The binder covers a largely hydrophobic face of β-strands on its target, a WGR domain-containing protein, along with the end of a neighboring helix and nearby loops. Polar and charged side chains border this surface.

Target sequence: MSRSLCLTRQCLGLVTRIECVIKPLAGDNGRWTLLCAAGMSGAQPSAVKAQGPFYGPSVAEEALTAIAESLALQGYVECSEAPIWRLHLQAELRRVNGERHNPSGPFQRHPETDGQS

Starting 82-residue minibinder: GPRELARELKELADAKIAAGKETPGEIAAALAERMEEAGAAPRVIEYFLEFFTFYILFGQGEMTFREFLFAVADELEEMMEQ

Predicted starting complex, target first:
Amino acid sequence: MSRSLCLTRQCLGLVTRIECVIKPLAGDNGRWTLLCAAGMSGAQPSAVKAQGPFYGPSVAEEALTAIAESLALQGYVECSEAPIWRLHLQAELRRVNGERHNPSGPFQRHPETDGQS
Amino acid sequence: GPRELARELKELADAKIAAGKETPGEIAAALAERMEEAGAAPRVIEYFLEFFTFYILFGQGEMTFREFLFAVADELEEMMEQ
């Protein structure tokens, strides 16, 4: 199942926020991605990026855990708040799934995908 | 001005990295403090903190921390000149 993480860090009264989630990639080939959004806690994310592919959910989970540990060393603390950037992460997932690694490219909803890209 | 601040940030980064006594997060905090002392707009400091976050998330295998700080100092200079 998808796992998510929300972290914040305060510096000089400014709060940065990170939201990460692991998600399976399209194509049913066991590949997963780690999606991350970062920005100021009260705004839209200033950047969204995907990492991967990871071969299996356990590998993606290990990557998420390593990121969380690295961020904790840098002063980030986990927050229990509901995610606020879910739609931005979903959009990034769609962008990644629209790229070339889809073996079903001809079978994908190409008219809608191509028309939006 | 922005050019002088970017240079100061690079010099501070070099000094702290060479000393080897602080974590990347501690060094980033020191640079942010210098930016605040220099009167940088909060938006500029926010972008710096966001760039640092993405470096920690994705960038450590792509470039060294020094390369990152120098690149981001140049980016911040461009932002401040607008």

The binder's third helix lies across the strands, while its second helix touches one edge. All structures and binding effects here are computed, so they are plausible estimates rather than measurements. Each design is made from and compared with the reference, the best design so far, which is initially the starting sequence.

## I56V+F58Y

What does I56V+F58Y do in the third helix? Predicted binding holds steady, and the reference stays. The smaller valine still meets target L71 and Q74, while tyrosine keeps target K49 and trades C36 for Q51.

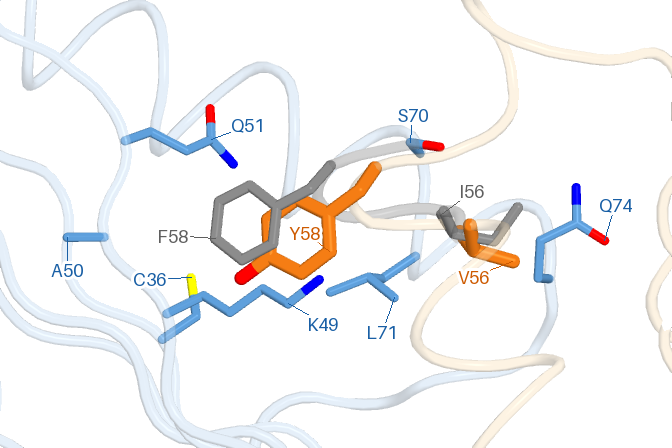
I56V+F58Y near target C36, K49, Q51, L71 and Q74, with old side chains gray, new ones orange and target residues blue. Dashes in these pictures mark polar contacts in a single prediction; the discussion ignores those that don't recur across predictions.

## A29M+E33R

How does the second helix take A29M+E33R? It brings a predicted loss. Binder A29 only grazes target R9 and C11, as E33 does target L12. The mutant cannot be placed reliably, so its contacts offer no explanation.

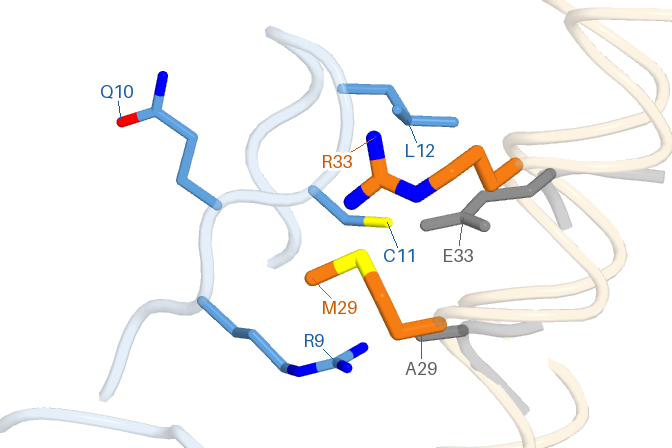
A29M+E33R beside target R9, C11 and L12.

## F54E

What if F54E puts an acid in the third helix? The predicted gain is large, and this design becomes the reference. Phenylalanine rests on target A38 and A47; glutamate keeps A47 and hydrogen-bonds to S46. Binder E50 gives up its own bond to that serine, and F52 and I56 lose packing against the target helix. Position 54 apparently suits a polar group well enough to outweigh those costs.

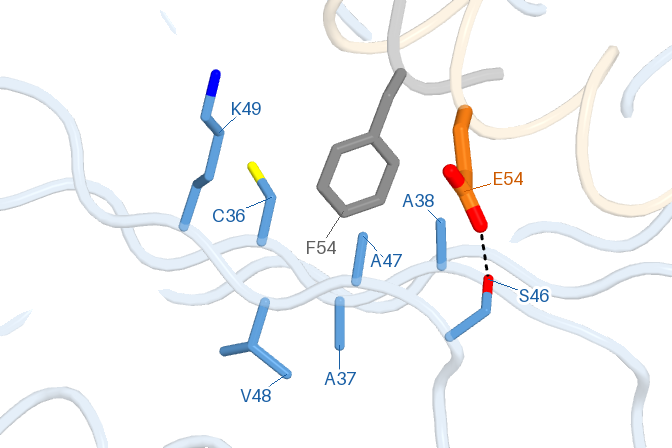
F54E beside target A38, S46 and A47.

## P24K+F51R

What comes of adding positive charge with P24K+F51R? A large predicted gain follows, and both mutations join the reference. At the start of the second helix, proline's packing on target Q74 gives way to a backbone hydrogen bond, and binder I56 picks up target Y76. Position 51 has no lasting target contact before or after, but the two mutations' contributions cannot be separated.

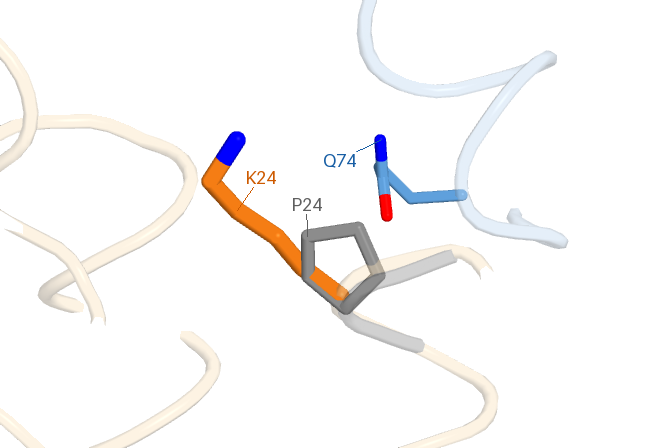
P24K beside target Q74.

## I45V+L49I

Do the conservative swaps I45V+L49I matter? Yes, they cause a large predicted loss. Early in the third helix, valine drops I45's faint contacts with target L12 and L14. Isoleucine at 49 keeps target C11 but misses L14, and binder E46 leaves target M40. Reach and shape seem to count here as well as hydrophobicity.

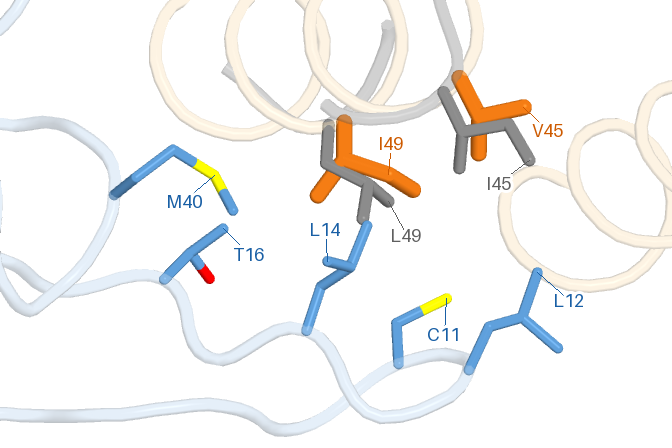
I45V+L49I near target C11, L12, L14 and M40.

## F58S

What happens when F58S removes an aromatic ring? The result is a predicted loss. Phenylalanine spans target C36, A47 and K49, whereas serine merely brushes K49, and binder I56 also slips off target Y76. The ring probably supplies nonpolar coverage that a small hydroxyl side chain cannot.

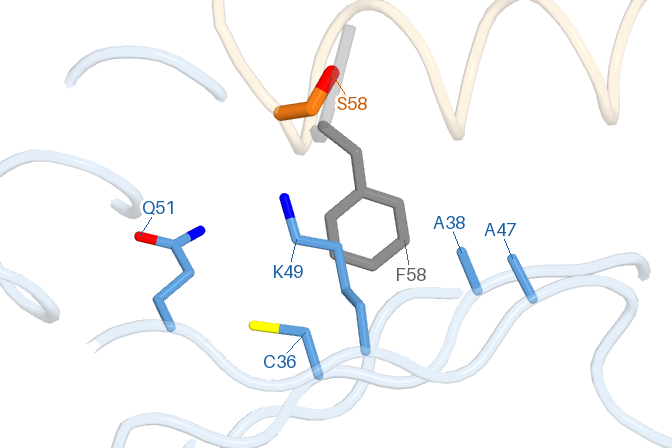
F58S near target C36, A47 and K49.

## L49P+E50Q

How does the middle of the third helix respond to L49P+E50Q? Predicted binding falls sharply. Proline retains target C11 but loses L14, and its lack of a backbone NH may strain the helix. Glutamine preserves packing on target M40 and S46, which makes proline the likelier cause. A new hydrogen bond from binder T53 to target T16 does not compensate.

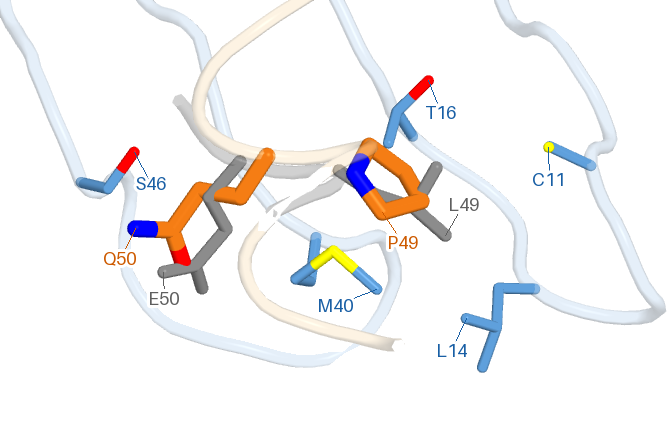
L49P+E50Q near target C11, L14, M40 and S46.

## T53H+F58E

Where does T53H+F58E lead? To a large predicted loss, with no dependable binding arrangement. In the reference, T53 fits against target T16 and I18 and hydrogen-bonds to Y76, while F58 covers target C36, A47 and K49. Histidine may crowd the first site, and glutamate may bring charge onto nonpolar surface at the second.

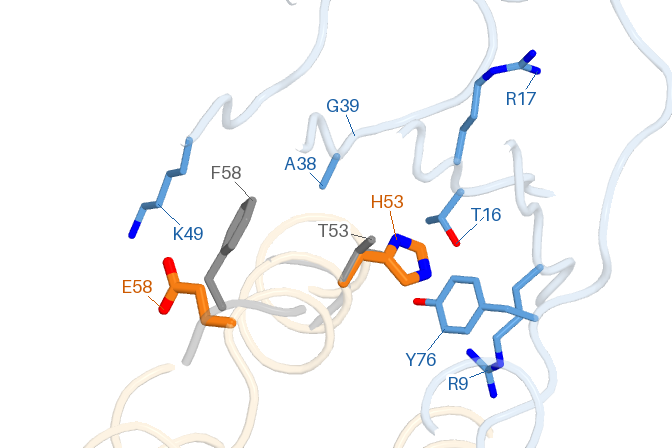
T53H+F58E laid onto the reference pose, near target T16, A38, K49 and Y76.

## E46D+L49F

What of E46D+L49F, which shortens one side chain and enlarges another? The predicted loss is large. Aspartate hardly reaches target L14 and M40, where glutamate packs. Phenylalanine adds target L12 and T16 to leucine's C11 and L14, yet binder T53 and I56 both lose packing on target Y76. Extra bulk in one place may unseat the helix farther along.

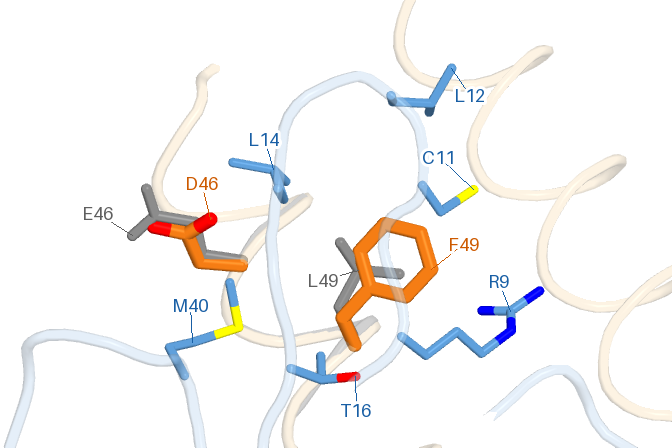
E46D+L49F near target C11, L12, L14, T16 and M40.

## G25D+E54Q

How does G25D+E54Q fare, adding an acid to one helix and removing one from the other? It suffers a large predicted loss. Aspartate keeps glycine's backbone hydrogen bonds to target R9 and Q74 and adds packing on both, while glutamine keeps target S46 and A47. These local contacts do not explain the drop, though binder I56 and F58 lose target Y76 and A47, respectively.

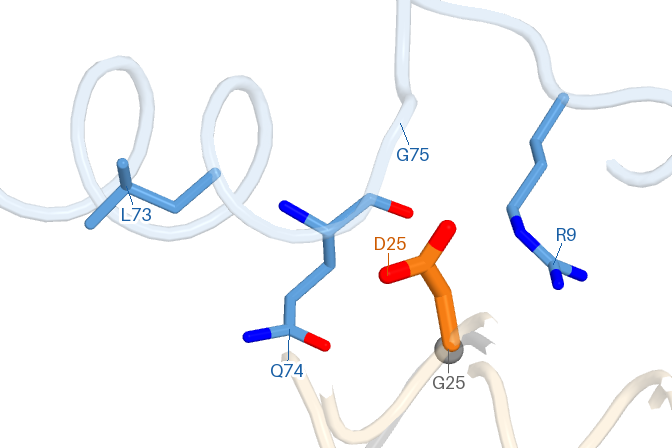
G25D beside target R9 and Q74.

## A29D+E50M

And if A29D+E50M moves an acid between the same helices? This gives a predicted gain, and both mutations enter the reference. Where alanine only skims target R9 and C11, aspartate forms a salt bridge with R9 and packs against C11. Methionine meets target M40 and S46 as glutamate does, perhaps with less cost for shedding water. Binder I45 also settles on target L14, and T53 hydrogen-bonds to target T16. Either mutation could be responsible, or both.

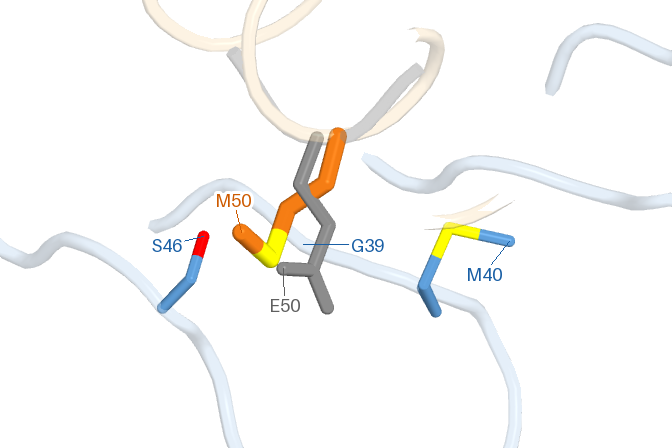
E50M beside target G39, M40 and S46.

## F58Y

What does F58Y do alone in this reference? The added hydroxyl produces a large predicted loss. Tyrosine keeps target K49 but leaves C36 and A47; binder T53 loses target T16, and I56 loses target Y76. The same mutation makes little predicted difference alongside I56V in the starting design, so its cost appears to depend on the surrounding sequence.

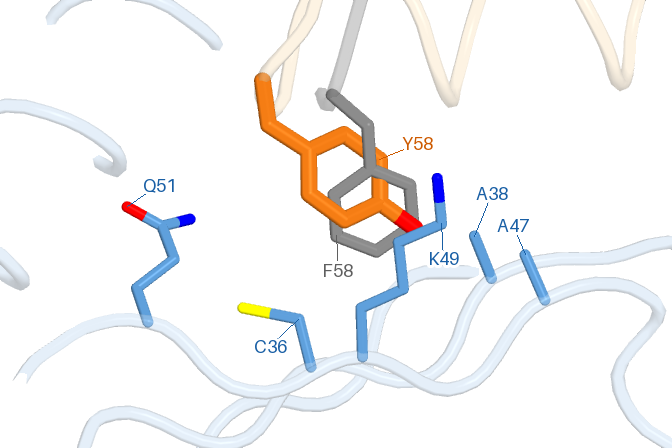
F58Y near target C36, A47, K49 and Q51.

## F52V+E54Q

Does F52V+E54Q shift the balance? It does, toward a predicted loss. Valine gives up F52's light touch on target Y76, while glutamine retains the hydrogen bond to target S46 and the packing on A47. The contacts explain little. Both designs containing E54Q fall behind, hinting that the charge matters, but neither isolates it.

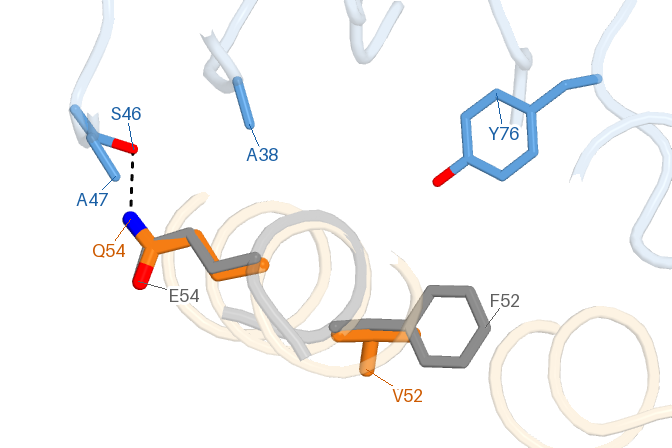
F52V+E54Q near target S46, A47 and Y76.

## E54S+F58E

What if E54S+F58E moves the glutamate one turn along the helix? A loss is predicted. Serine still hydrogen-bonds to target S46 but misses A47, and E58 replaces the ring's broad packing with a glancing contact on target K49. Binder I56 also leaves target Y76. Binder L57 gains target A37, A38 and a backbone hydrogen bond to K49, apparently too little to make up the difference.

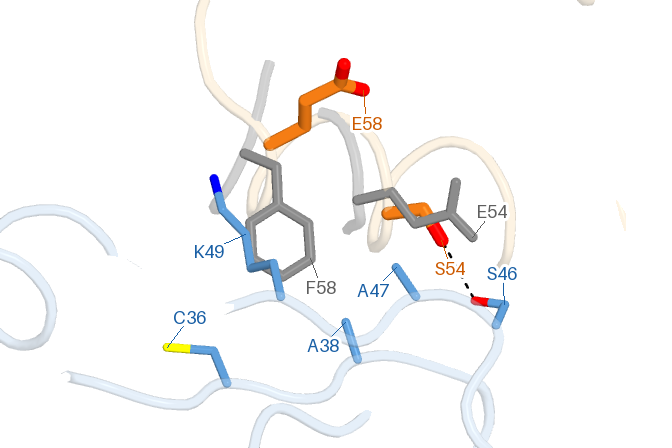
E54S+F58E near target C36, S46, A47 and K49.

## E36K+R51K

How much does E36K+R51K change? Predicted binding is about level, so the reference stands. In the second helix, lysine lies against target L12 just as glutamate does, suggesting that this contact uses the carbon chain regardless of charge. Position 51 still has no steady partner on the target.

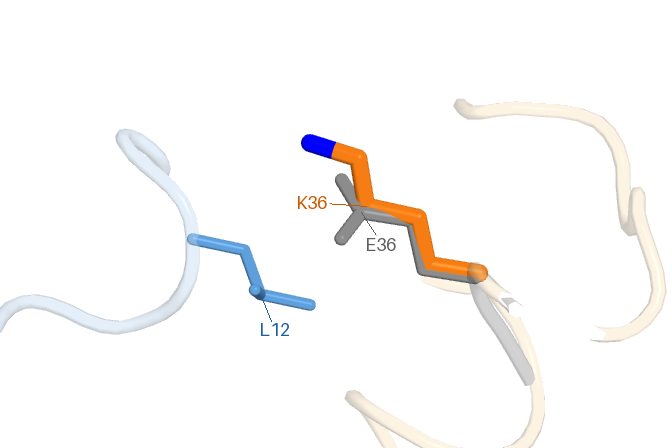
E36K beside target L12.

## G25A+E36K

What happens when that charge reversal comes as G25A+E36K? Neither gain nor loss is predicted, and the pair is not kept. K36 again meets target L12. Alanine packs on target R9 and Q74 but keeps the backbone hydrogen bond only to Q74. The added packing may offset that and the contacts lost between binder I45 and target L14, and binder T53 and target Y76.

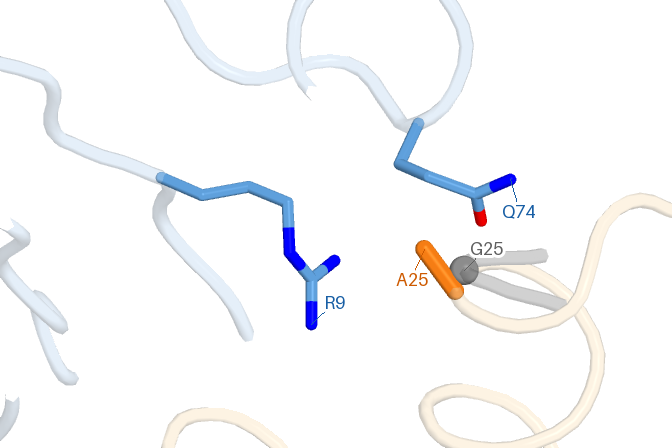
G25A beside target R9 and Q74.

## G25S+E33R

What is the effect of G25S+E33R? The prediction barely moves, leaving the reference unchanged. Serine packs on target R9 and Q74 and adds hydrogen bonding to Q74, but loses the backbone bond to R9. Binder I45 and T53 again lose target L14 and Y76, so the changes may cancel. Arginine, like glutamate, only grazes target L12.

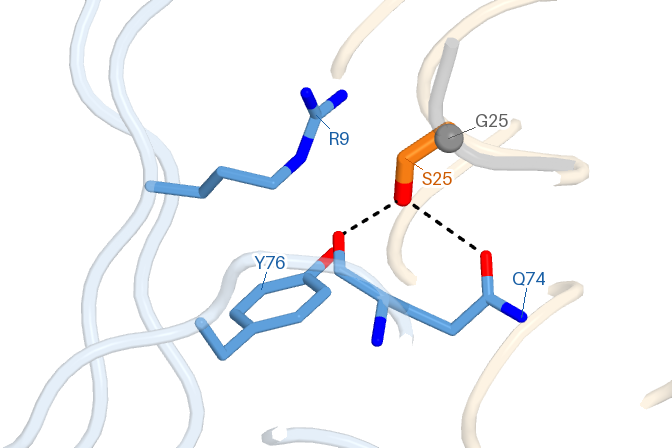
G25S near target R9, Q74 and Y76.

## L57K+F58K

How do two lysines, L57K+F58K, sit at the end of the third helix? They bring a large predicted loss, and the binder has no reliable placement. In the reference, L57 covers target I18 and C36, and F58 covers target C36, A47 and K49. Lysines would probably bury charge on this nonpolar patch and be repelled by K49.

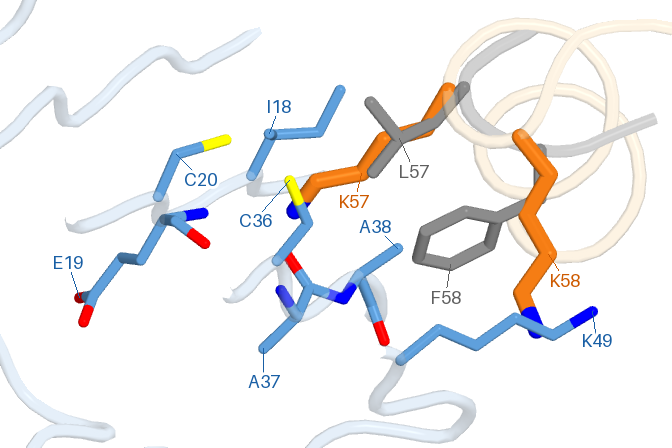
L57K+F58K laid onto the reference pose, near target I18, C36 and K49.

## T53K+E54F

What follows from T53K+E54F? Predicted binding drops steeply. Lysine stretches over target T16, I18, A38 and G39 but lacks threonine's hydrogen bonds to T16 and Y76. Phenylalanine returns to target A38 and A47 without the bond to S46, and binder I45, I56 and L57 each lose some packing. Touching more of the strands here does not seem to replace those polar links.

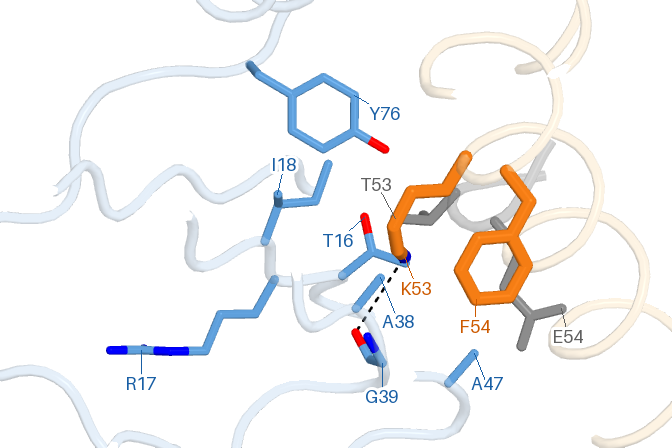
T53K+E54F near target T16, I18, A38, A47 and Y76.

## What this target wants

The best design overall carries P24K+A29D+E50M+F51R+F54E. It shows a large predicted gain over the start, and its interface is modelled with confidence.

Final sequence: GPRELARELKELADAKIAAGKETKGEIADALAERMEEAGAAPRVIEYFLMRFTEYILFGQGEMTFREFLFAVADELEEMMEQ

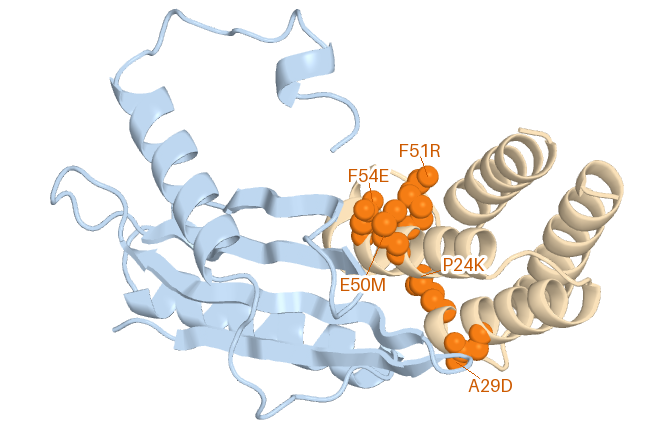
The whole final complex, with the target pale blue, the binder pale orange and side chains that differ from the start as orange spheres.

The predictions favor a third helix with closely fitted hydrophobic side chains: I45 and L49 at the target's C11 and L14 patch, I56 against target Q74 and Y76, L57 on target I18 and C36, and F58 over target C36, A47 and K49. The long side chains of binder E46 and M50 reach target M40.

Among these, the predictions favor well-placed polar groups. A compact threonine at 53 hydrogen-bonds to target T16 and Y76, and glutamate at 54 bonds to target S46; F54E is the only mutation with a predicted gain on its own. On the second helix, the favored arrangement has an acid at 29 facing target R9, with backbone hydrogen bonds from 24 and 25 to target Q74. Small residues at 25 and either charge at 36 appear tolerated.

The predictions argue against charge at 57 or 58, serine or tyrosine at 58 in the improved interface, bulky residues at 53, phenylalanine at 54 and reshaping the leucine at 49, though several of these cautions rest on paired mutations.